Side-chain replacements in a nanobody directed at an ABM domain-containing protein

The target was an ABM domain-containing protein, or possibly a single domain of it. Its site spanned helices, strands and loops, and the binder was a nanobody (VHH). All structures were computed models of the two proteins together, and all outcomes were predicted from them rather than measured.

Target sequence: MPYIIATNTYPSHKQNEVIKKYLELIPKYPTDESTGEVVAQPVAFTNKGFKVLSIWEVKEGKFEEAFRRINTYFYEFKDIEGYEADIRVLSTFPEAISIAGIPSPE

Starting nanobody: QVQLQESGGGLVQAGGSLRLSCTYSGQTAFVDRLGWFRQAPGKERETVATISRYSDSTQYADAVKGRFTISRDNAKDTVYLEMNSLKPEDTAVYYCASRNYFAGRHEYDNWGQGTQVTVSS

Structure prediction before any mutation:
Amino acid sequence: MPYIIATNTYPSHKQNEVIKKYLELIPKYPTDESTGEVVAQPVAFTNKGFKVLSIWEVKEGKFEEAFRRINTYFYEFKDIEGYEADIRVLSTFPEAISIAGIPSPE
Amino acid sequence: QVQLQESGGGLVQAGGSLRLSCTYSGQTAFVDRLGWFRQAPGKERETVATISRYSDSTQYADAVKGRFTISRDNAKDTVYLEMNSLKPEDTAVYYCASRNYFAGRHEYDNWGQGTQVTVSS
């Protein structure tokens, strides 16, 4: 099972607008344990603003559903100038080894 | 900063029932999940049941499935635990806790003071 990882960035002066959007979206996109769970959401303060890294661990057989939901969620931010979301799929370390021709150590 | 207050604990005979209530207040805008946890003397705190604030998602520990029911009333910012067919093994301090929307899988950050449930044989 891969990870889905979102990197979200926005200027610090847009913080209130972004927080308002988060509050608006909570009832519309409640946390859904049926497709996976959030591992962590660390935040960096940078000279350009805020950077949030969100890491989802997806349940077996639920990747397409989770990926669509995550993309739909971040599209809701389309009207906030300077807000960027970069969503990527990363392999687990055992899966990467298995692809490279080395059996998983488990 | 979320404040949680439990009520409804007490002494009950085995086979009996209790209903716990937890009202949460304060900076609740990001709360997305509520839960009941318990700790018996000399044991680690354990999950009893959790419920999403906004969906029908619930989770139960195996030991309480079919006997306990978690529910919520969002108009009153209150979560309930209906405990039926109580056993002496259910004796513990029961805590209410909340999780914020952005928290990781382990992050119930706000906790009540707890309410004692004692089940006599």

Residues were numbered sequentially along each chain, without an antibody scheme. In the starting model, nanobody F30 (CDR1) rested on target L23 and I26, and nanobody D32 hydrogen-bonded to target T31. In CDR2, Y54 lay across target I26, P27 and P30, with S55 also touching P30. CDR3 placed Y101 against target I26 and F102 against target Y22 and Q41, while its R99 and R105 paired with target glutamates. Each variant was made from, and compared with, the best design up to that point, called the template.

The first variant carried R105Y in CDR3, and predicted affinity fell. The arginine had formed salt bridges with target E37 and E57 and a main-chain hydrogen bond with target V38. The variant could not be placed reliably, but a neutral ring probably suited these acidic strands less well than a positive charge.

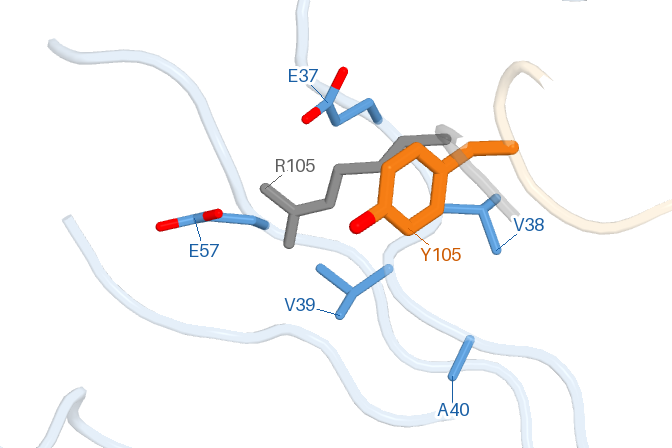
R105Y near target E37, V38 and E57, with the old side chain gray, the new one orange and target residues blue. In every panel, a dashed line is a polar contact in that particular model; only those that persist from model to model count as bonds in the text.

Replacing S55 with threonine and G104 with proline (S55T, G104P) was predicted to stabilize the complex. T55 still met target P30, and P104 in CDR3, like the glycine, only grazed target V38 and V39. Nanobody F30 gained contact with target Y22, and nanobody H106 with target T31 and E33, while nanobody Y54 left P30. Proline may have stiffened the loop, but neither replacement was tested alone. Both entered the template.

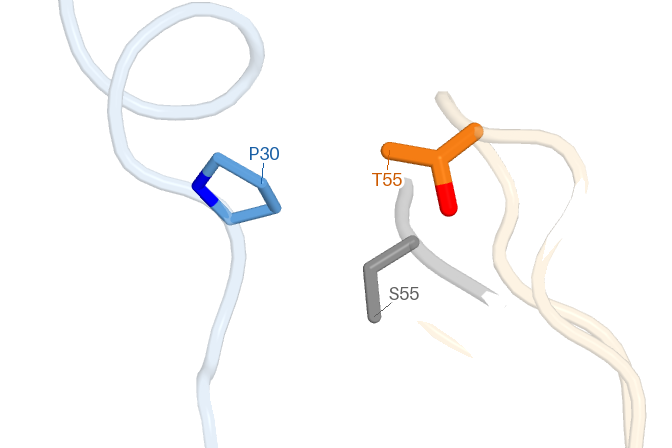
S55T beside target P30.

Repeated on this template, R105Y was inferior by the score. The tyrosine lay against target E33 and E37, but the salt bridges to E37 and E57 and the main-chain bond to V38 were gone. Aromatic packing apparently could not compensate for them.

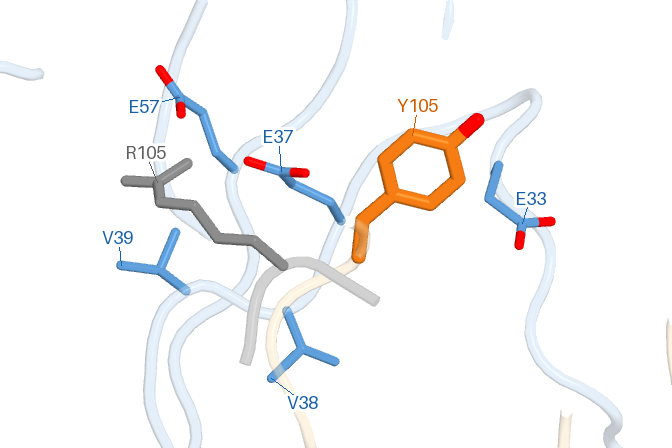
R105Y with target E33, E37, V38, V39 and E57.

With D32E in CDR1, computed binding went up. Glutamate, one methylene longer than aspartate, kept the hydrogen bond to target T31, added another to its backbone, and settled against both T31 and I26. Nanobody F102 also gained contact with target W56 and Y73. The extra reach seemed to fit the target loop better, and E32 was carried forward.

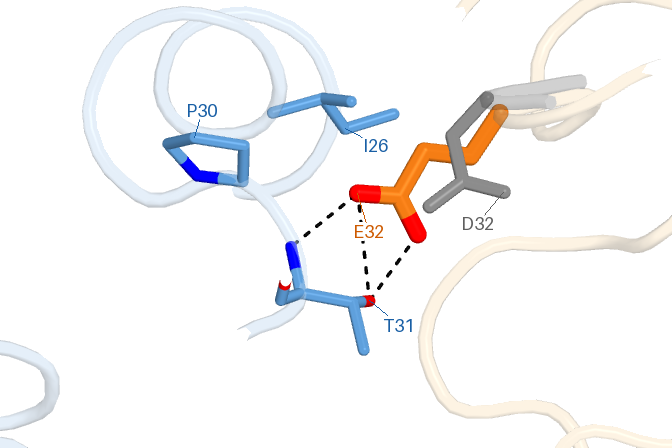
D32E beside target I26, P30 and T31.

The CDR3 replacement Y101Q made predicted affinity fall sharply. The tyrosine had nestled among target I26, Y29 and Y73 while hydrogen-bonding to the Y29 backbone. Glutamine retained that bond and added others to target Y22 and T31, but no longer packed against Y29 or Y73, and nanobody E32 lost part of its hold on T31. Additional polar contacts appeared a poor exchange for the ring.

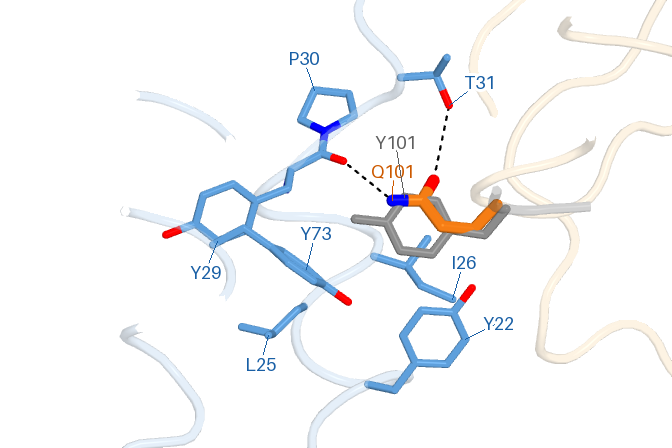
Y101Q among target Y22, I26, Y29, T31 and Y73.

Y101L was far inferior by the score. Leucine touched only target I26 and could not hydrogen-bond through its side chain, and nanobody E32 again lost contacts with target T31. Hydrophobicity alone seemed insufficient here.

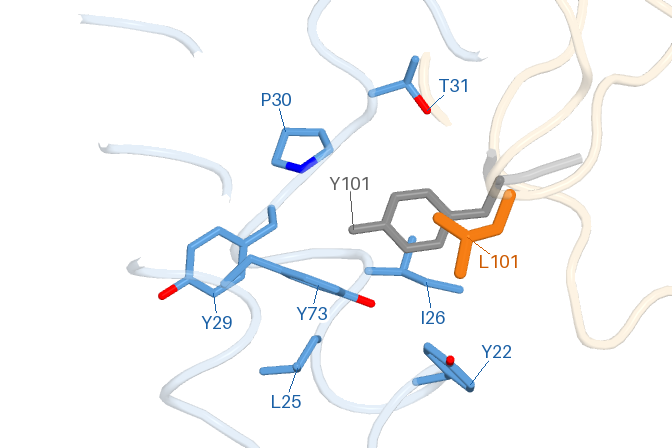
Y101L among target I26, Y29, T31 and Y73.

A29L, in CDR1, was predicted to be harmful. Both side chains touched target L23, so the larger one found no new partner. Meanwhile, nanobody E32 lost its packing and backbone bond with target T31, and nanobody T55 parted from target P30, suggesting that the bulk shifted neighboring contacts.

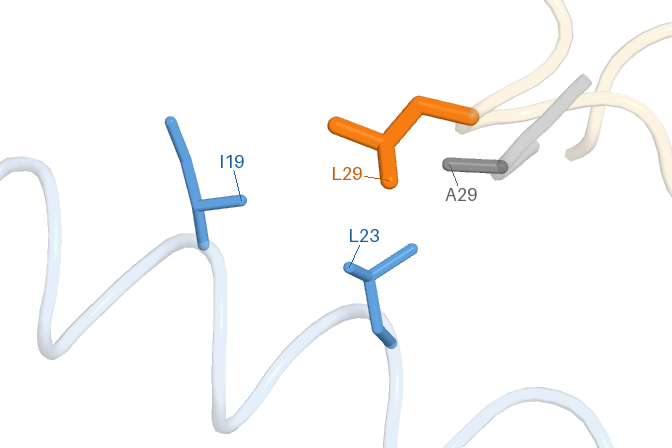
A29L near target I19 and L23.

For Y54E in CDR2, computed binding went down steeply. The tyrosine had covered target I26 and P27, a nonpolar helical surface that would offer a carboxylate little in return for shedding water. This explanation remained an inference, since the variant yielded no dependable binding geometry.

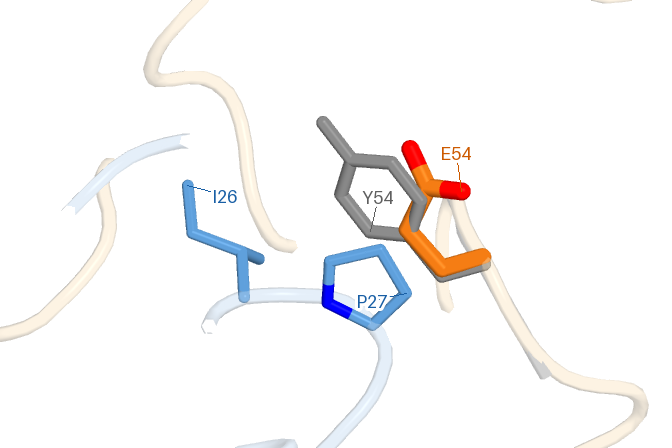
Y54E overlaid on the template's pose, with target I26 and P27.

E32T was predicted to destabilize the complex greatly. Its contacts could not be established, but a short, branched threonine would be unlikely to span the distance to target I26 and the T31 backbone as glutamate had. It also removed the carboxylate shared by glutamate and aspartate.

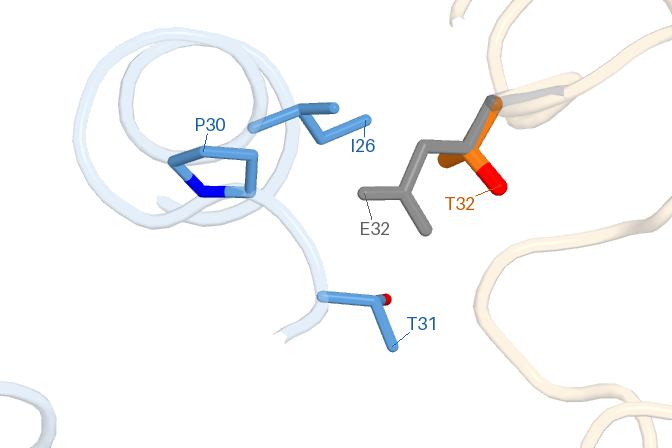
E32T overlaid on the template's pose, with target I26, P30 and T31.

Predicted affinity fell markedly with Y101E, and the modeled placement was uncertain. The replacement removed the ring that had lain against target I26, Y29 and Y73, and burying a negative charge among those residues was presumably costly.

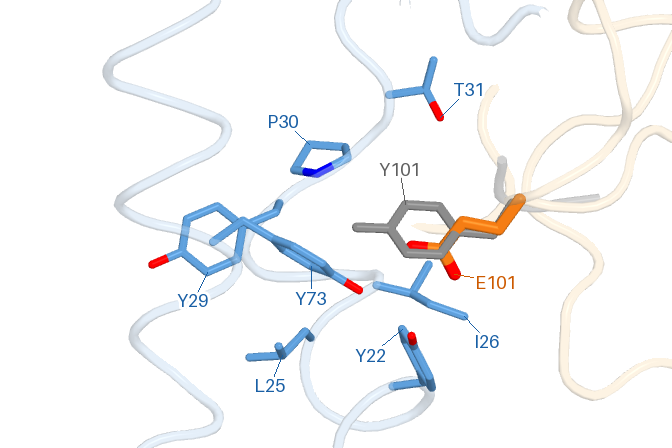
Y101E overlaid on the template's pose, with target I26, Y29 and Y73.

A variant combining F30V and Y101L was greatly inferior by the score. Smaller aliphatic groups took the place of two rings, including that of F30 against target Y22 and L23, and no trustworthy arrangement emerged. Because Y101L alone had already incurred a large predicted loss, the effect of F30V could not be separated.

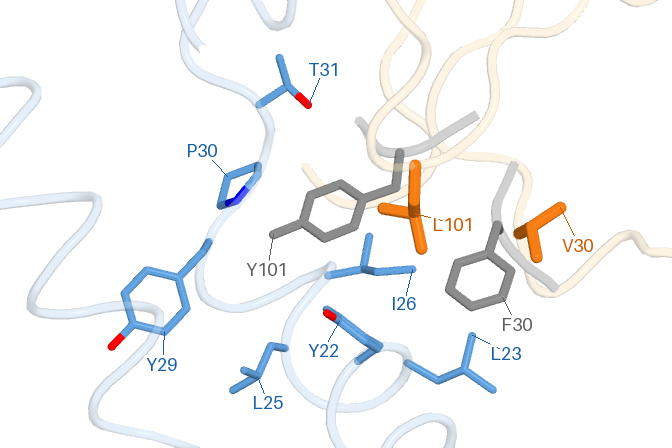
F30V and Y101L overlaid on the template's pose, with target Y22, L23, I26 and Y29.

With Y101K, computed binding went down, though less than with the earlier replacements there. Lysine lay along target Y22 and I26 and hydrogen-bonded to T31 and the Y29 backbone, but lost the packing against Y29 and Y73. Its contacts resembled those of glutamine, yet nanobody E32 kept its hold on T31, which may have softened the loss.

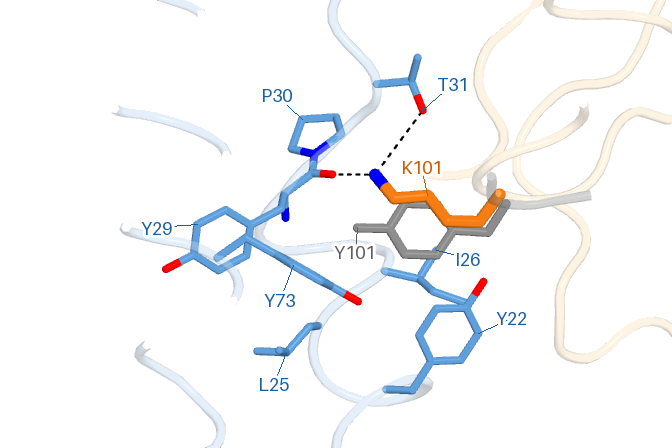
Y101K among target Y22, I26, Y29, T31 and Y73.

Together, E32D and H106R were predicted to destabilize the complex. Aspartate retained only a hydrogen bond to target T31. In CDR3, arginine gained a salt bridge with target E37, but lost the histidine's bond to the target G36 backbone and approached the like charge of target K59. Nanobody F102 also withdrew from target W56 and Y73. Undoing D32E could have accounted for the result, leaving the arginine's own effect unresolved.

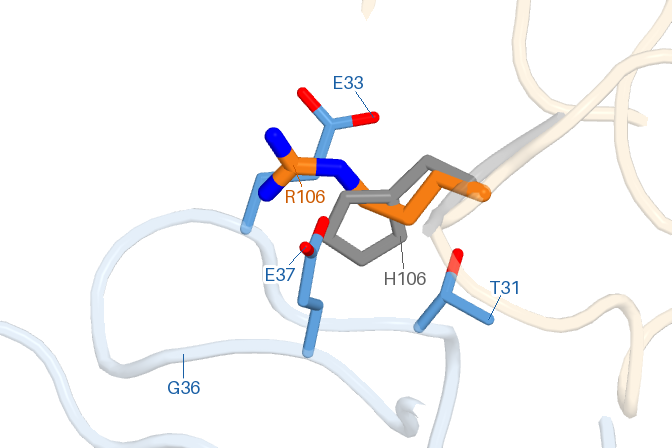
H106R near target T31, E33, G36 and E37.

Predicted affinity rose with H106N. Histidine had touched target E33 and E37 and bonded to the G36 backbone, whereas the smaller asparagine touched only E33. The contacts therefore did not explain the gain. This variant became the template.

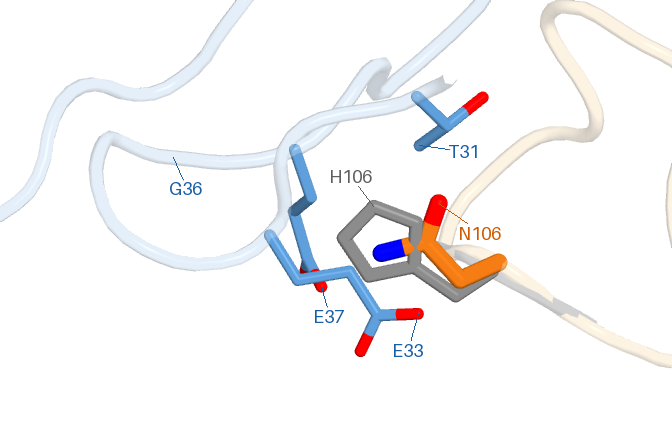
H106N near target T31, E33, G36 and E37.

R99K in CDR3 was predicted to be harmless, leaving computed binding about level. Lysine preserved the salt bridge with target E33, and nanobody F30 picked up a contact with target I19. Either positive side chain apparently served, and the template retained arginine.

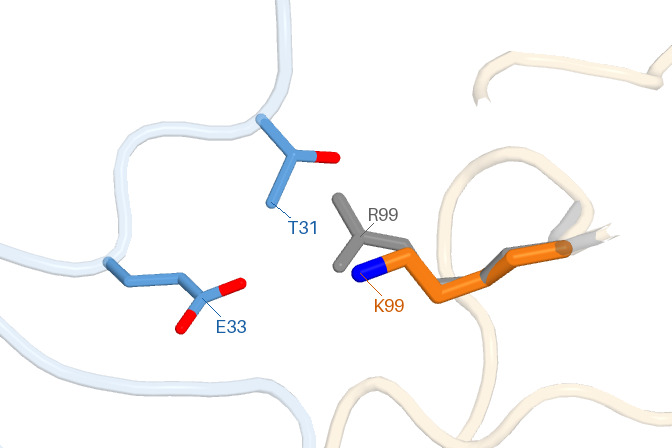
R99K beside target T31 and E33.

The F102I variant was inferior by the score. Phenylalanine had extended from CDR3 across target Y22, V38, Q41, W56 and Y73. Isoleucine kept Y22, V38 and W56 but missed Q41 and Y73, and nanobody E32 lost contact with target I26. The broad ring probably filled this largely aromatic patch more completely.

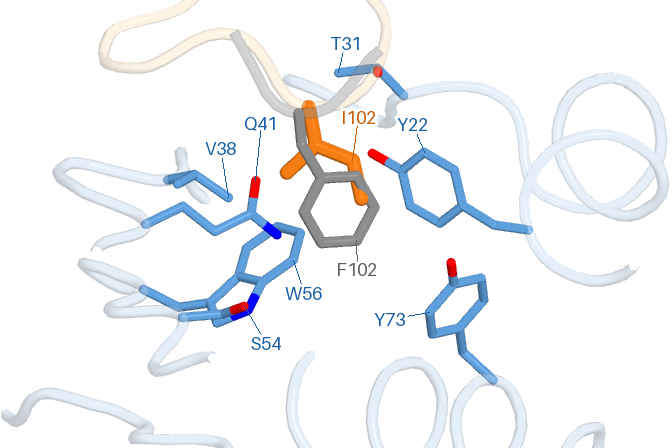
F102I among target Y22, V38, Q41, W56 and Y73.

N106D was predicted to be very harmful. Asparagine had rested against target E33, with E37 nearby, and aspartate introduced a negative charge with almost no change of shape. Repulsion was the likely cause, although the variant's position on the target was too uncertain to show it.

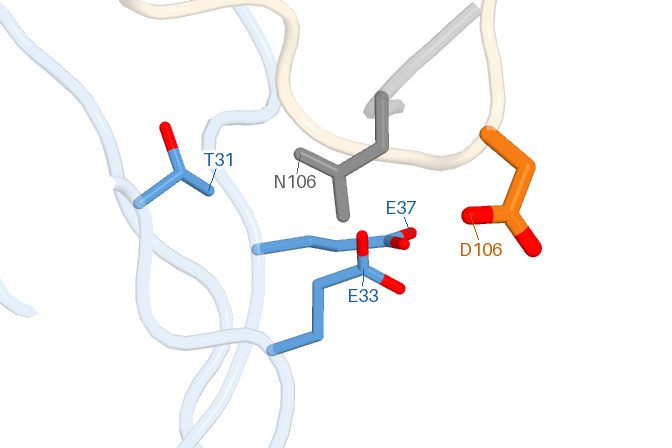
N106D overlaid on the template's pose, with target T31, E33 and E37.

When E32D was paired with Y101F, computed binding went down substantially. Phenylalanine stayed against target Y22, I26 and Y73 but, lacking the hydroxyl, lost the bond to the Y29 backbone as well as the packing on that residue. Aspartate again kept only a hydrogen bond to target T31. Both losses may have contributed, as Y101F was not examined alone.

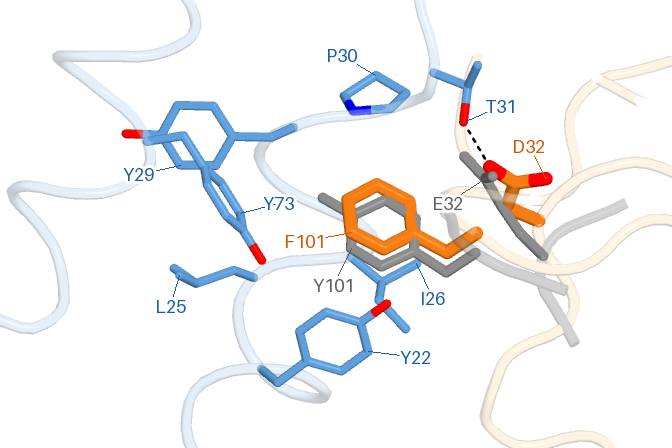
Y101F and E32D with target Y22, I26, Y29, T31 and Y73.

Y101Q, revisited on the template containing N106, was predicted to destabilize the complex severely. Glutamine kept target I26 and the Y29 backbone bond but gave up packing against Y22, Y29 and Y73, while nanobody E32 no longer pressed against target I26 or T31. Once more, the hydrogen bond seemed insufficient without the ring.

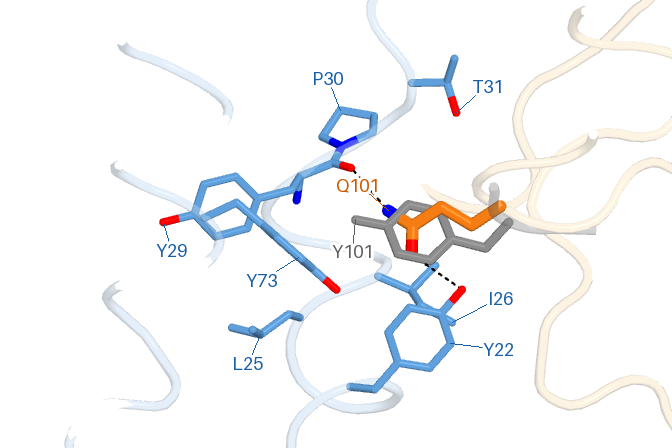
Y101Q with target Y22, I26, Y29, T31 and Y73.

The best design overall carried D32E, S55T, G104P and H106N. It was far superior to the starting nanobody by the score, and its interface was modeled with confidence.

Final nanobody: QVQLQESGGGLVQAGGSLRLSCTYSGQTAFVERLGWFRQAPGKERETVATISRYTDSTQYADAVKGRFTISRDNAKDTVYLEMNSLKPEDTAVYYCASRNYFAPRNEYDNWGQGTQVTVSS

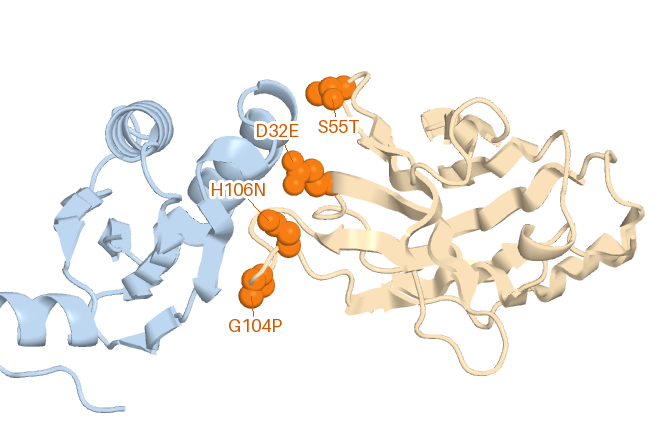
The whole final complex, with the target pale blue, the nanobody pale orange and the side chains changed by D32E, S55T, G104P and H106N as orange spheres.

The predictions favored an aromatic center in CDR3. Nanobody Y101 combined ring packing with a hydrogen bond to the target Y29 backbone and surpassed every alternative tried, while F102 covered the patch around target Y22, W56 and Y73. Along the target helix from Y22 to P27, the preferred design kept aromatic F30 and Y54 and a small residue at position 29. Position 32 did best with glutamate, long enough to reach the target T31 backbone.

Facing target E33, E37 and E57, the predictions favored arginine or lysine at nanobody position 99, arginine at 105 and a neutral asparagine at 106. T55 and P104 were supported only as a pair. The changes they disfavored were removal of the interface rings, shortening at 32, added bulk at 29, tyrosine in place of the charge at 105, and an acidic side chain at 54, 101 or 106.